Substitutions in a minibinder against a DUF559 domain-containing protein

Target, a DUF559 domain-containing protein from the Microgenomates group (possibly one domain of it): MMDNLTRKQRSYNMSRIKSTGTKLEEKFFKLLDDNNISYTKYPKIYGKPDCQIGKNLLIFIDSDFWHGWRFSLWRDRLPKKYWADKIAGNIKRDSVKFLKLRKQGCKVVRIWEHNLKHPAKVVLKLRGVSSDLPI

Starting design, 65 residues: NEEIEDYEVLLEMYAGKYKKYAEKAEKSKDEENREEAKELAEGYAAVYEFMKEEYERLKAEAAAQ

Folding the sequences together gives this model.
């Protein structure tokens, strides 16, 4: 009985986390649209990047907290081990998938949640990585 | 300095996240949702305090230049 309720709560919480990530991704797509950059949303590629620009530029839009921006510096501050383990797991999965994609010849760029507070810098970074982007 | 700018943004964002989850912890009708929101608020507050410490340290180093 109680396990069932806990399982339902965990499933519900995971659904809400995905919804939060979707809002972050929509901010990014609007930024690309506003700058006349062509892209593919959620290409069917290993690692499930959020965006593909051109042939080989793959973009991941990630929460600073859940994907652990500088996590080694603050992991011991977290009050719950469950979250530290969850974030550490995300970091490990990210590392593995980025390495595989880069070995396949892809350019992999991660855009952190806090980076989107400076949208012009994001656009400049993308243009610096790919000379194919429109100015 | 890019590190200082990053911490400035993150401090503002995490203060907002803390406020959001603290409000949910107070207002949510479901006890499990209140407890989860309380724990998230505590998590964001803890990381906020770390980032504040780092921000102040970087600012002091820059001023000593």
């Amino acid at each position: 009985m109680m396990d069932n309720l806990t399982r339902k709560q965990r499933s519900y919480n995971m659904s809400r986390i995905k919804s939060t990530g979707t809002k972050l991704e929509e901010k990014f797509f609007k930024l690309l649209d506003d700058n006349n950059i062509s892209y593919t949303k959620y290409p069917k590629i290993y690692g499930k990047p959020d965006c593909q620009i051109g042939k080989n530029l793959l973009i991941f839009i990630d929460s600073d907290f859940w994907h652990g921006w500088r996590f080694s510096l603050w992991r011991d501050r977290l009050p719950k081990k469950y979250w530290a383990d969850k974030i550490a797991g995300n970091i490990k999965r990210d590392s593995v998938k980025f390495l595989k994609l880069r070995k396949q010849g892809c350019k992999v760029v991660r855009i952190w949640e806090h980076n989107l507070k400076h949208p012009a810098k994001v656009v400049l970074k993308l243009r610096g990585v790919s000379s194919d982007l429109p100015i | 300095n890019e590190e200082i700018e990053d911490y400035e943004v993150l401090l503002e964002m995490y203060a907002g996240k803390y406020k959001k989850y603290a409000e949910k912890a107070e207002k949510s009708k479901d006890e499990e949702n209140r407890e989860e929101a309380k724990e998230l608020a505590e998590g964001y507050a803890a990381v906020y305090e770390f980032m504040k410490e780092e921000y102040e340290r970087l600012k002091a180093e820059a001023a000593a230049q």

The target site combined aromatic residues (Phe65, Trp66, Trp69, Trp74, Trp83) with polar and charged ones, including Arg70, Arg77, Glu113, His114, Lys117, His118 and Lys121. Binder helix 1 ran past target Phe65, Trp69, Arg70 and the stretch from Glu113 to Lys121. Binder helix 2 met target Phe65, Trp66, Trp74, Arg77 and Trp83.

All structures and binding effects were computed, so experiments might show something different. Each variant was made from and compared with the template, meaning the best design up to that point.

1. Val47Glu, in helix 2, was expected to be a far weaker binder than the starting template. The valine had rested against target Phe65 and Trp74, whereas the variant could not be placed on the target with confidence. The likely cause was the cost of burying a carboxylate against aromatic rings.

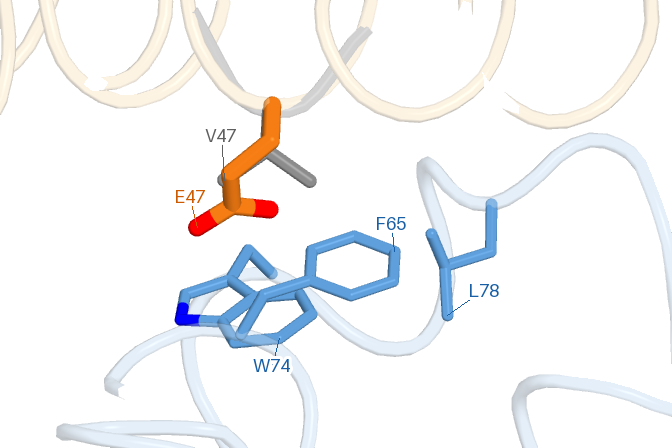
Val47Glu laid onto the template's pose, with the old side chain gray, the new one orange, and target Phe65, Trp74 and Leu78 blue. In every panel, a dashed line is a polar contact in that particular model; some don't hold up in repeat predictions, and the text doesn't count them.

2. Lys24Ile, in helix 1, left computed binding about level. The lysine had sat near another positive charge, target Arg16, and isoleucine found no lasting partner. Any repulsion it removed was apparently minor.

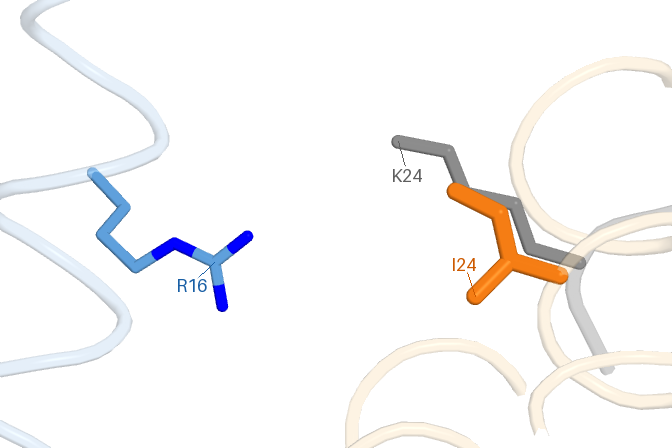
Lys24Ile beside target Arg16.

3. Glu36His, in helix 2, was predicted to leave the complex about as stable. Glutamate had leaned on target Asn13, while histidine only grazed target Asn13 and Trp83, suggesting that the original contact contributed little.

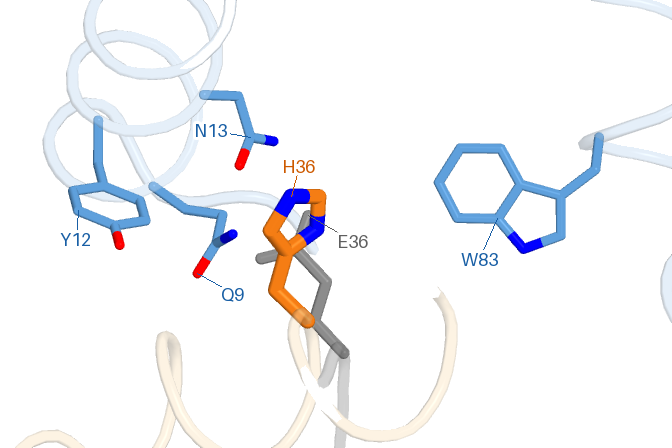
Glu36His with target Gln9, Tyr12, Asn13 and Trp83.

4. Glu36Ala made no appreciable difference to computed binding. Alanine met target Gln9 and Tyr12 instead of Asn13. Binder Tyr21 and Glu32 reached target Arg16 and Lys8, respectively, and binder Glu39 hydrogen-bonded to target Tyr82. The added contacts brought no net benefit, so the starting design remained the template.

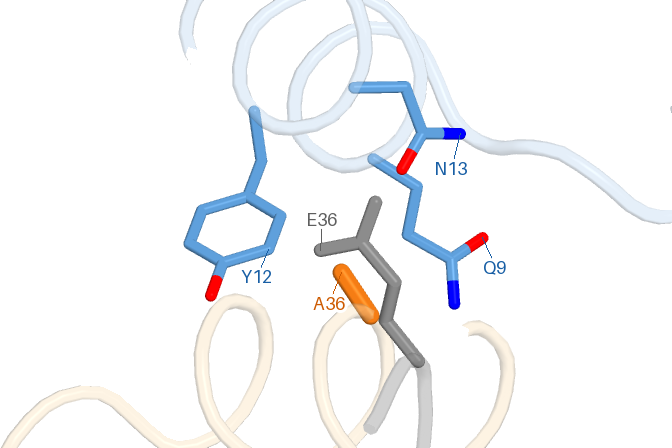
Glu36Ala with target Gln9, Tyr12 and Asn13.

5. Met13Asn, in helix 1, was predicted to stabilize the complex and became the template. Methionine had lain against target Glu113, His114 and Lys117. Asparagine instead hydrogen-bonded to that lysine, and binder Glu39 gained a hydrogen bond to target Trp83. A short amide probably suited this charged patch better than a long hydrophobic chain.

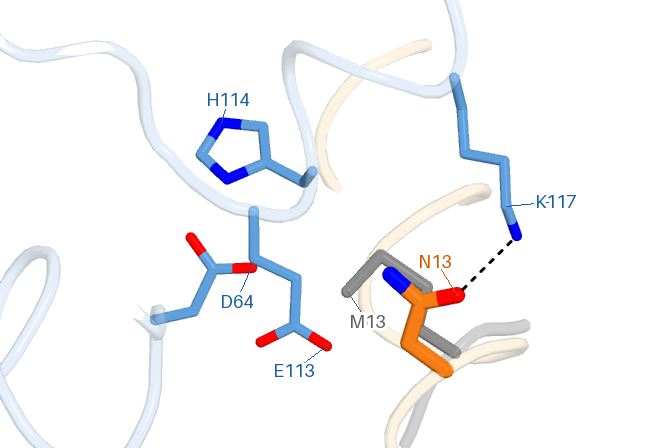
Met13Asn among target Asp64, Glu113, His114 and Lys117.

6. With Val9Met, in helix 1, computed binding went down. Both side chains touched target His114, Lys117 and His118. Binder Asp6 and Glu12 gained contacts, but helix 2 lost its hydrogen bond to target Trp83, along with the Ala46 contact and Glu53 salt bridge to target Arg77. The longer side chain may have altered how the two helices sat.

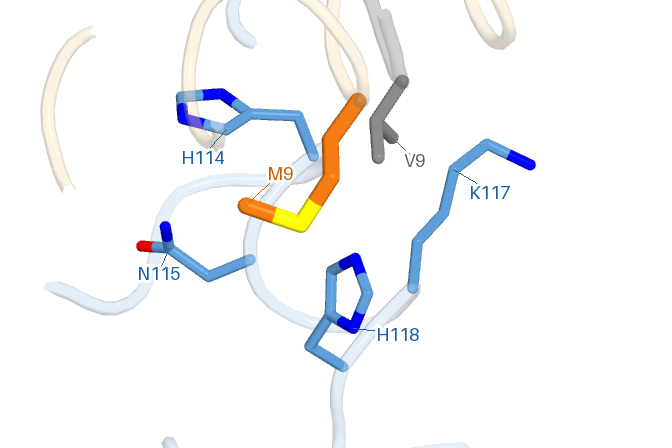
Val9Met with target His114, Asn115, Lys117 and His118.

7. Tyr14Val, in helix 1, was predicted to destabilize the complex severely. Tyrosine had pressed against target Asp64 and Phe65 and hydrogen-bonded to the latter's backbone. With valine, no reliable binding arrangement emerged, plausibly because it lacked the ring's reach and surface.

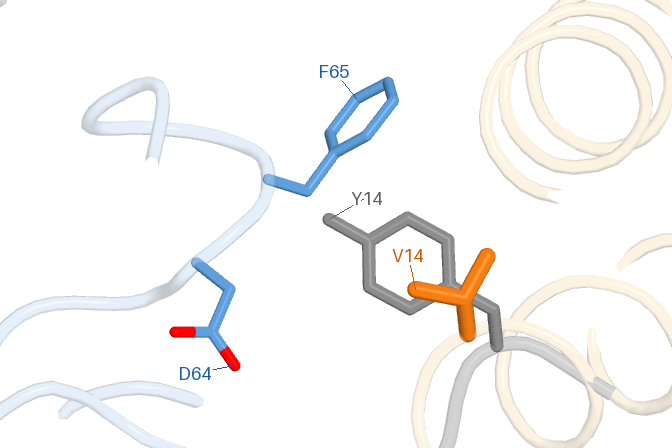
Tyr14Val laid onto the template's pose, with target Asp64 and Phe65.

8. Val9Gln was expected to be a much weaker binder. Glutamine kept valine's partners, target His114, Lys117 and His118, and added a hydrogen bond to the last. Binder Asp6 and Met51 gained contacts, but binder Glu39 lost its hydrogen bond to target Trp83, and binder Ala46 left target Arg77. These losses echoed Val9Met, though they did not explain the size of the drop.

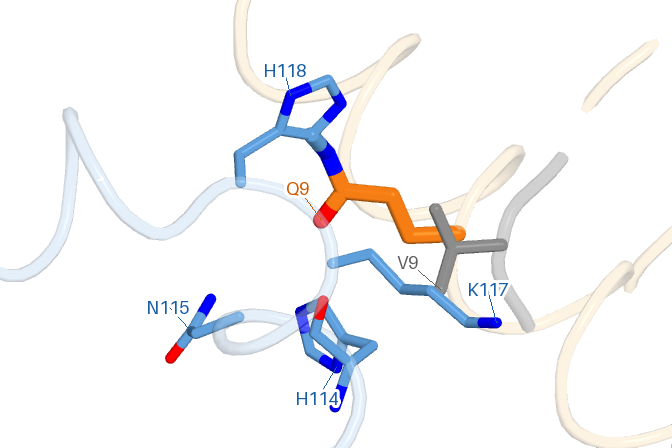
Val9Gln with target His114, Asn115, Lys117 and His118.

9. With Tyr44His, in helix 2, computed binding went up, and the template became Met13Asn+Tyr44His. Either ring lay against target Phe65. Elsewhere, binder Glu39, Val47 and Met51 gained close contacts with target Trp83, Phe65 and Trp69, respectively. The smaller ring may have let helix 2 settle more snugly onto the aromatic surface.

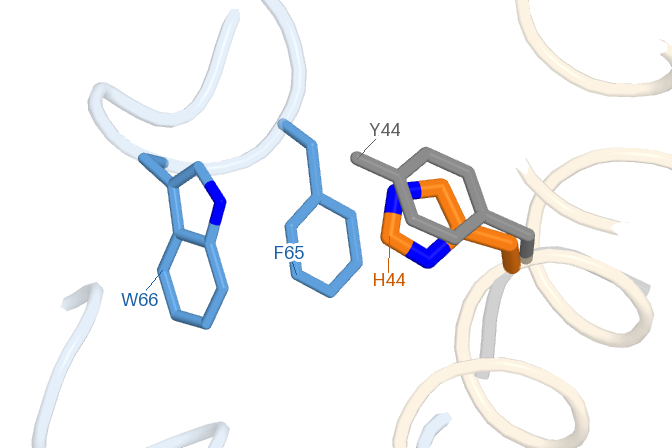
Tyr44His beside target Phe65 and Trp66.

10. Tyr14Val, repeated on the new template, sent computed binding sharply down. Tyrosine had touched target Phe65, but valine held no consistent contact. The binder shifted, its Glu39 and Met51 no longer resting on target Trp83 and Trp69, respectively. This suggested that the tyrosine helped position the whole binder.

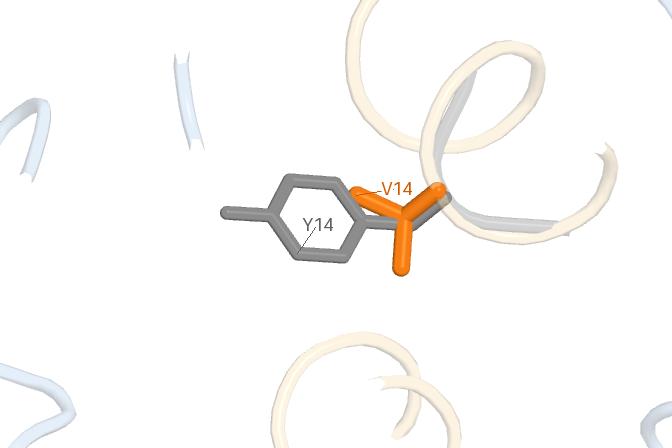
Tyr14Val, with the template laid onto the variant's pose.

11. Glu2Trp, at the start of helix 1, was expected to bind about as well as the template. Tryptophan lay along target Lys121, which glutamate had only brushed. A contact so near the binder's end was probably too peripheral to matter.

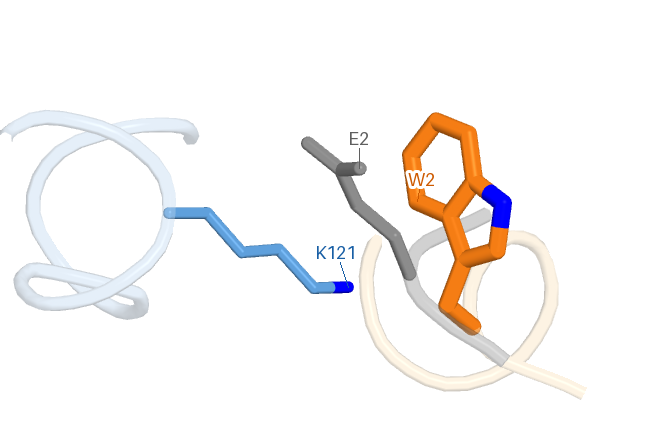
Glu2Trp beside target Lys121.

12. Tyr21Met, in helix 1, was predicted to destabilize the complex. Tyrosine had made only glancing contact with target Trp66, and methionine made none that persisted. So small a loss did not readily explain the result, although the ring may also have supported the binder's own fold.

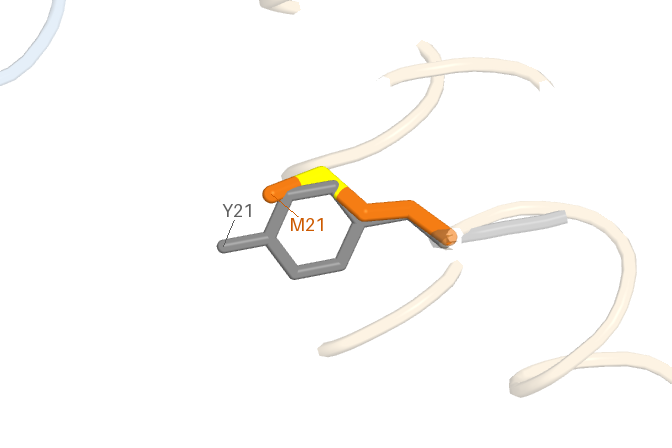
Tyr21Met, with the template laid onto the variant's pose.

13. Val9Ile left computed binding essentially unchanged. Isoleucine kept the contacts with target His114, Lys117 and His118. Being compact and beta-branched like valine, it presumably fitted in much the same way.

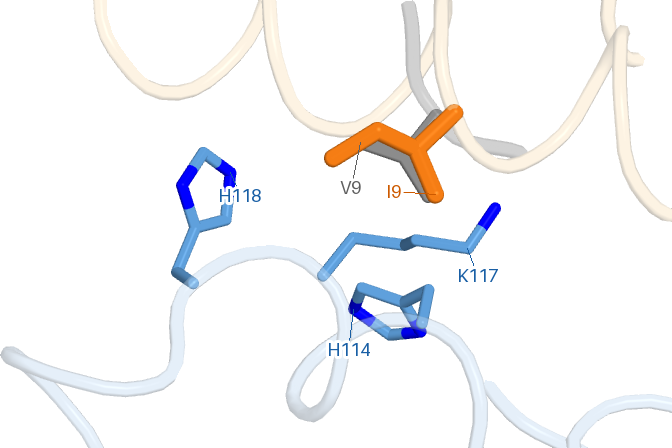
Val9Ile with target His114, Lys117 and His118.

14. Glu2Asp was predicted neither to stabilize nor to destabilize the complex. A marginal contact with target Lys121 became a salt bridge. Exposed ion pairs compete with water and often add little, which may have been the case here.

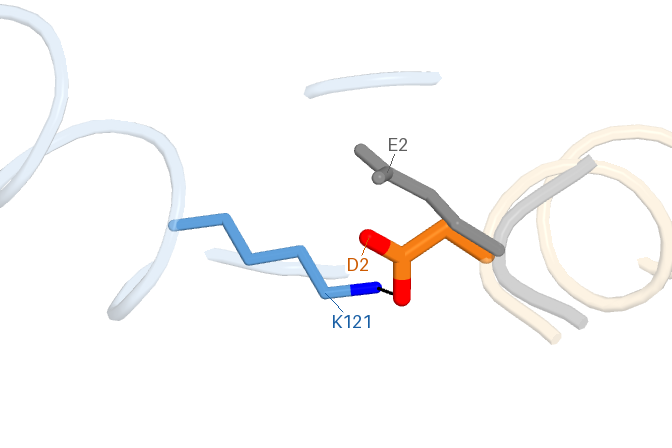
Glu2Asp beside target Lys121.

15. Leu40Met, in helix 2, was expected to be a weaker binder. Methionine retained leucine's contacts with target Trp66 and Trp83 and also reached target Phe65, but binder Glu36 came away from target Trp83. Leucine's branched shape may have fitted the tryptophans better than a more flexible chain.

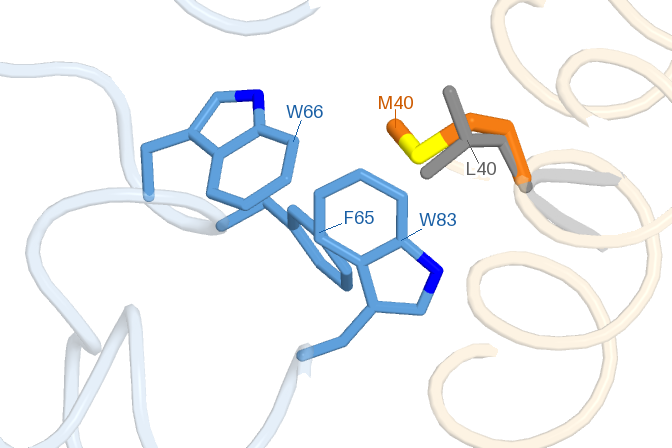
Leu40Met with target Phe65, Trp66 and Trp83, the template laid onto the variant's pose.

16. With Glu2Gln, computed binding held about steady. Glutamine rested on target Lys121 and hydrogen-bonded to it, where glutamate had hardly reached. As with tryptophan and aspartate, closer engagement of this lysine from position 2 seemed to count for little.

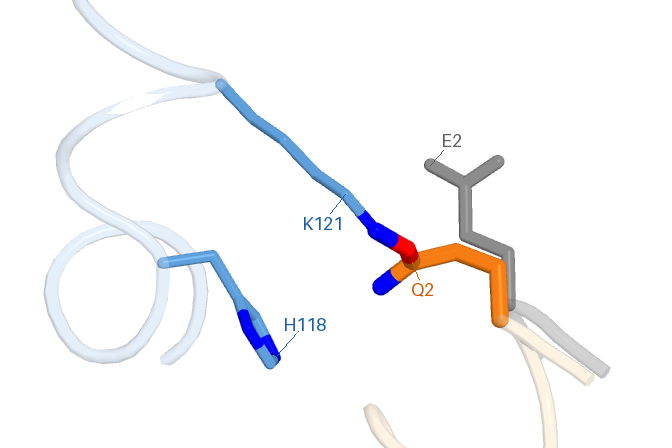
Glu2Gln with target His118 and Lys121.

17. Glu12Lys, in helix 1, had little effect on the predicted stability of the complex. Glutamate had skimmed target Lys117, and lysine had no regular partner. Tolerance of a charge reversal suggested a position facing mostly solvent.

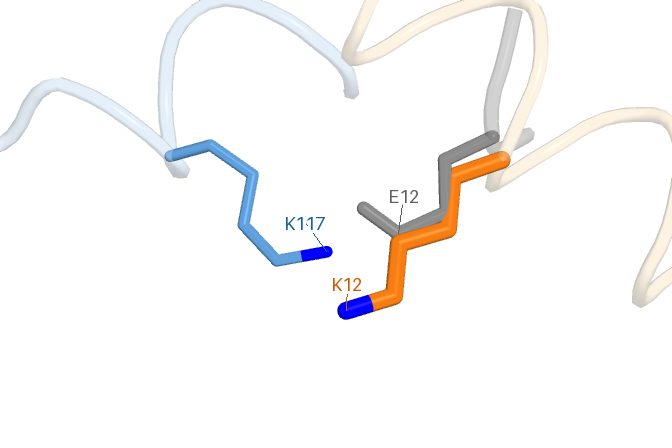
Glu12Lys near target Lys117.

18. With Glu39Ile, in helix 2, computed binding went down. Isoleucine still touched target Lys80 and Trp83 but could not reproduce glutamate's hydrogen bond to the tryptophan. That bond, and perhaps the negative charge near the lysine, appeared to be worth more than added hydrophobic surface.

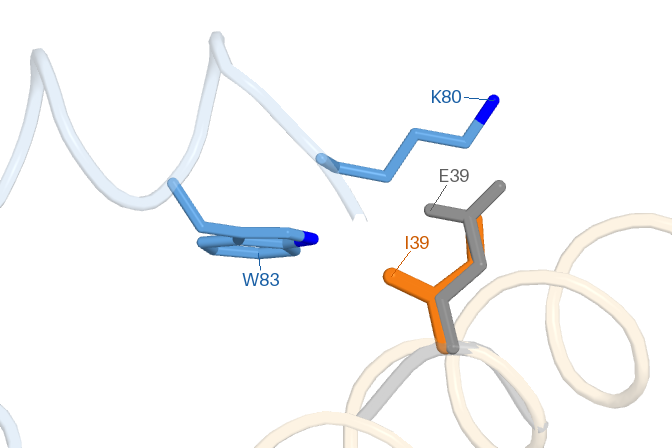
Glu39Ile with target Lys80 and Trp83, the template laid onto the variant's pose.

19. Val9Asp was expected to bind about as strongly as the template, which was retained. Aspartate gave up valine's contact with target His114, stayed against target Lys117 and hydrogen-bonded to target His118. Binder Glu5, Asp6 and Glu12 also gained contacts. Since aspartate and isoleucine were tolerated while methionine and glutamine were not, length seemed to matter more here than polarity.

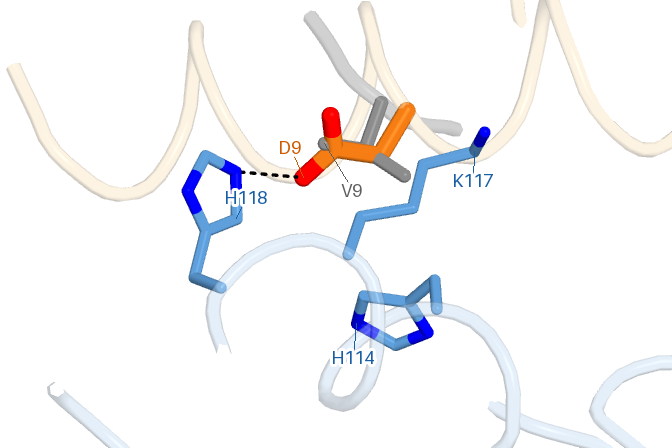
Val9Asp with target His114, Lys117 and His118.

The best design overall was Met13Asn+Tyr44His, which had a confidently modelled interface and was expected to be a far stronger binder than the starting design: NEEIEDYEVLLENYAGKYKKYAEKAEKSKDEENREEAKELAEGHAAVYEFMKEEYERLKAEAAAQ

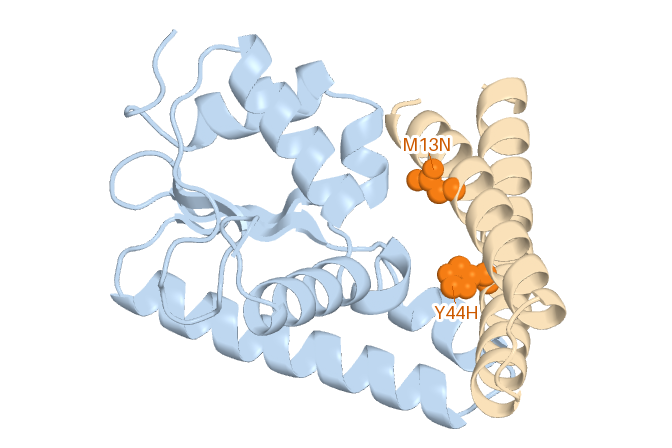
The final complex, with the target pale blue, the binder pale orange and the Met13Asn+Tyr44His side chains as orange spheres.

The predictions favored a binder that covered the target's aromatic surface with closely fitting side chains. In the binder, that meant tyrosine at 14 and histidine rather than tyrosine at 44, both against target Phe65. It also meant leucine at 40 against target Trp66 and Trp83, and a small hydrophobic valine at 47 against target Phe65 and Trp74. Binder Tyr7, Leu10, Phe50 and Met51 extended the interface, and salt bridges reached target Arg70, Arg77, Glu113 and Lys121, but the binder residues making these contacts were never varied.

At the polar parts of the site, the predictions favored asparagine over methionine at binder position 13, a hydrogen-bonding glutamate at 39 and a compact side chain at 9. They argued against a negative charge at 47, loss of the ring at 14 or 21, long flexible chains at 9 or 40, and a purely hydrophobic residue at 39. The substitutions tried at binder positions 2, 12, 24 and 36 left computed binding about the same, even when they added contacts.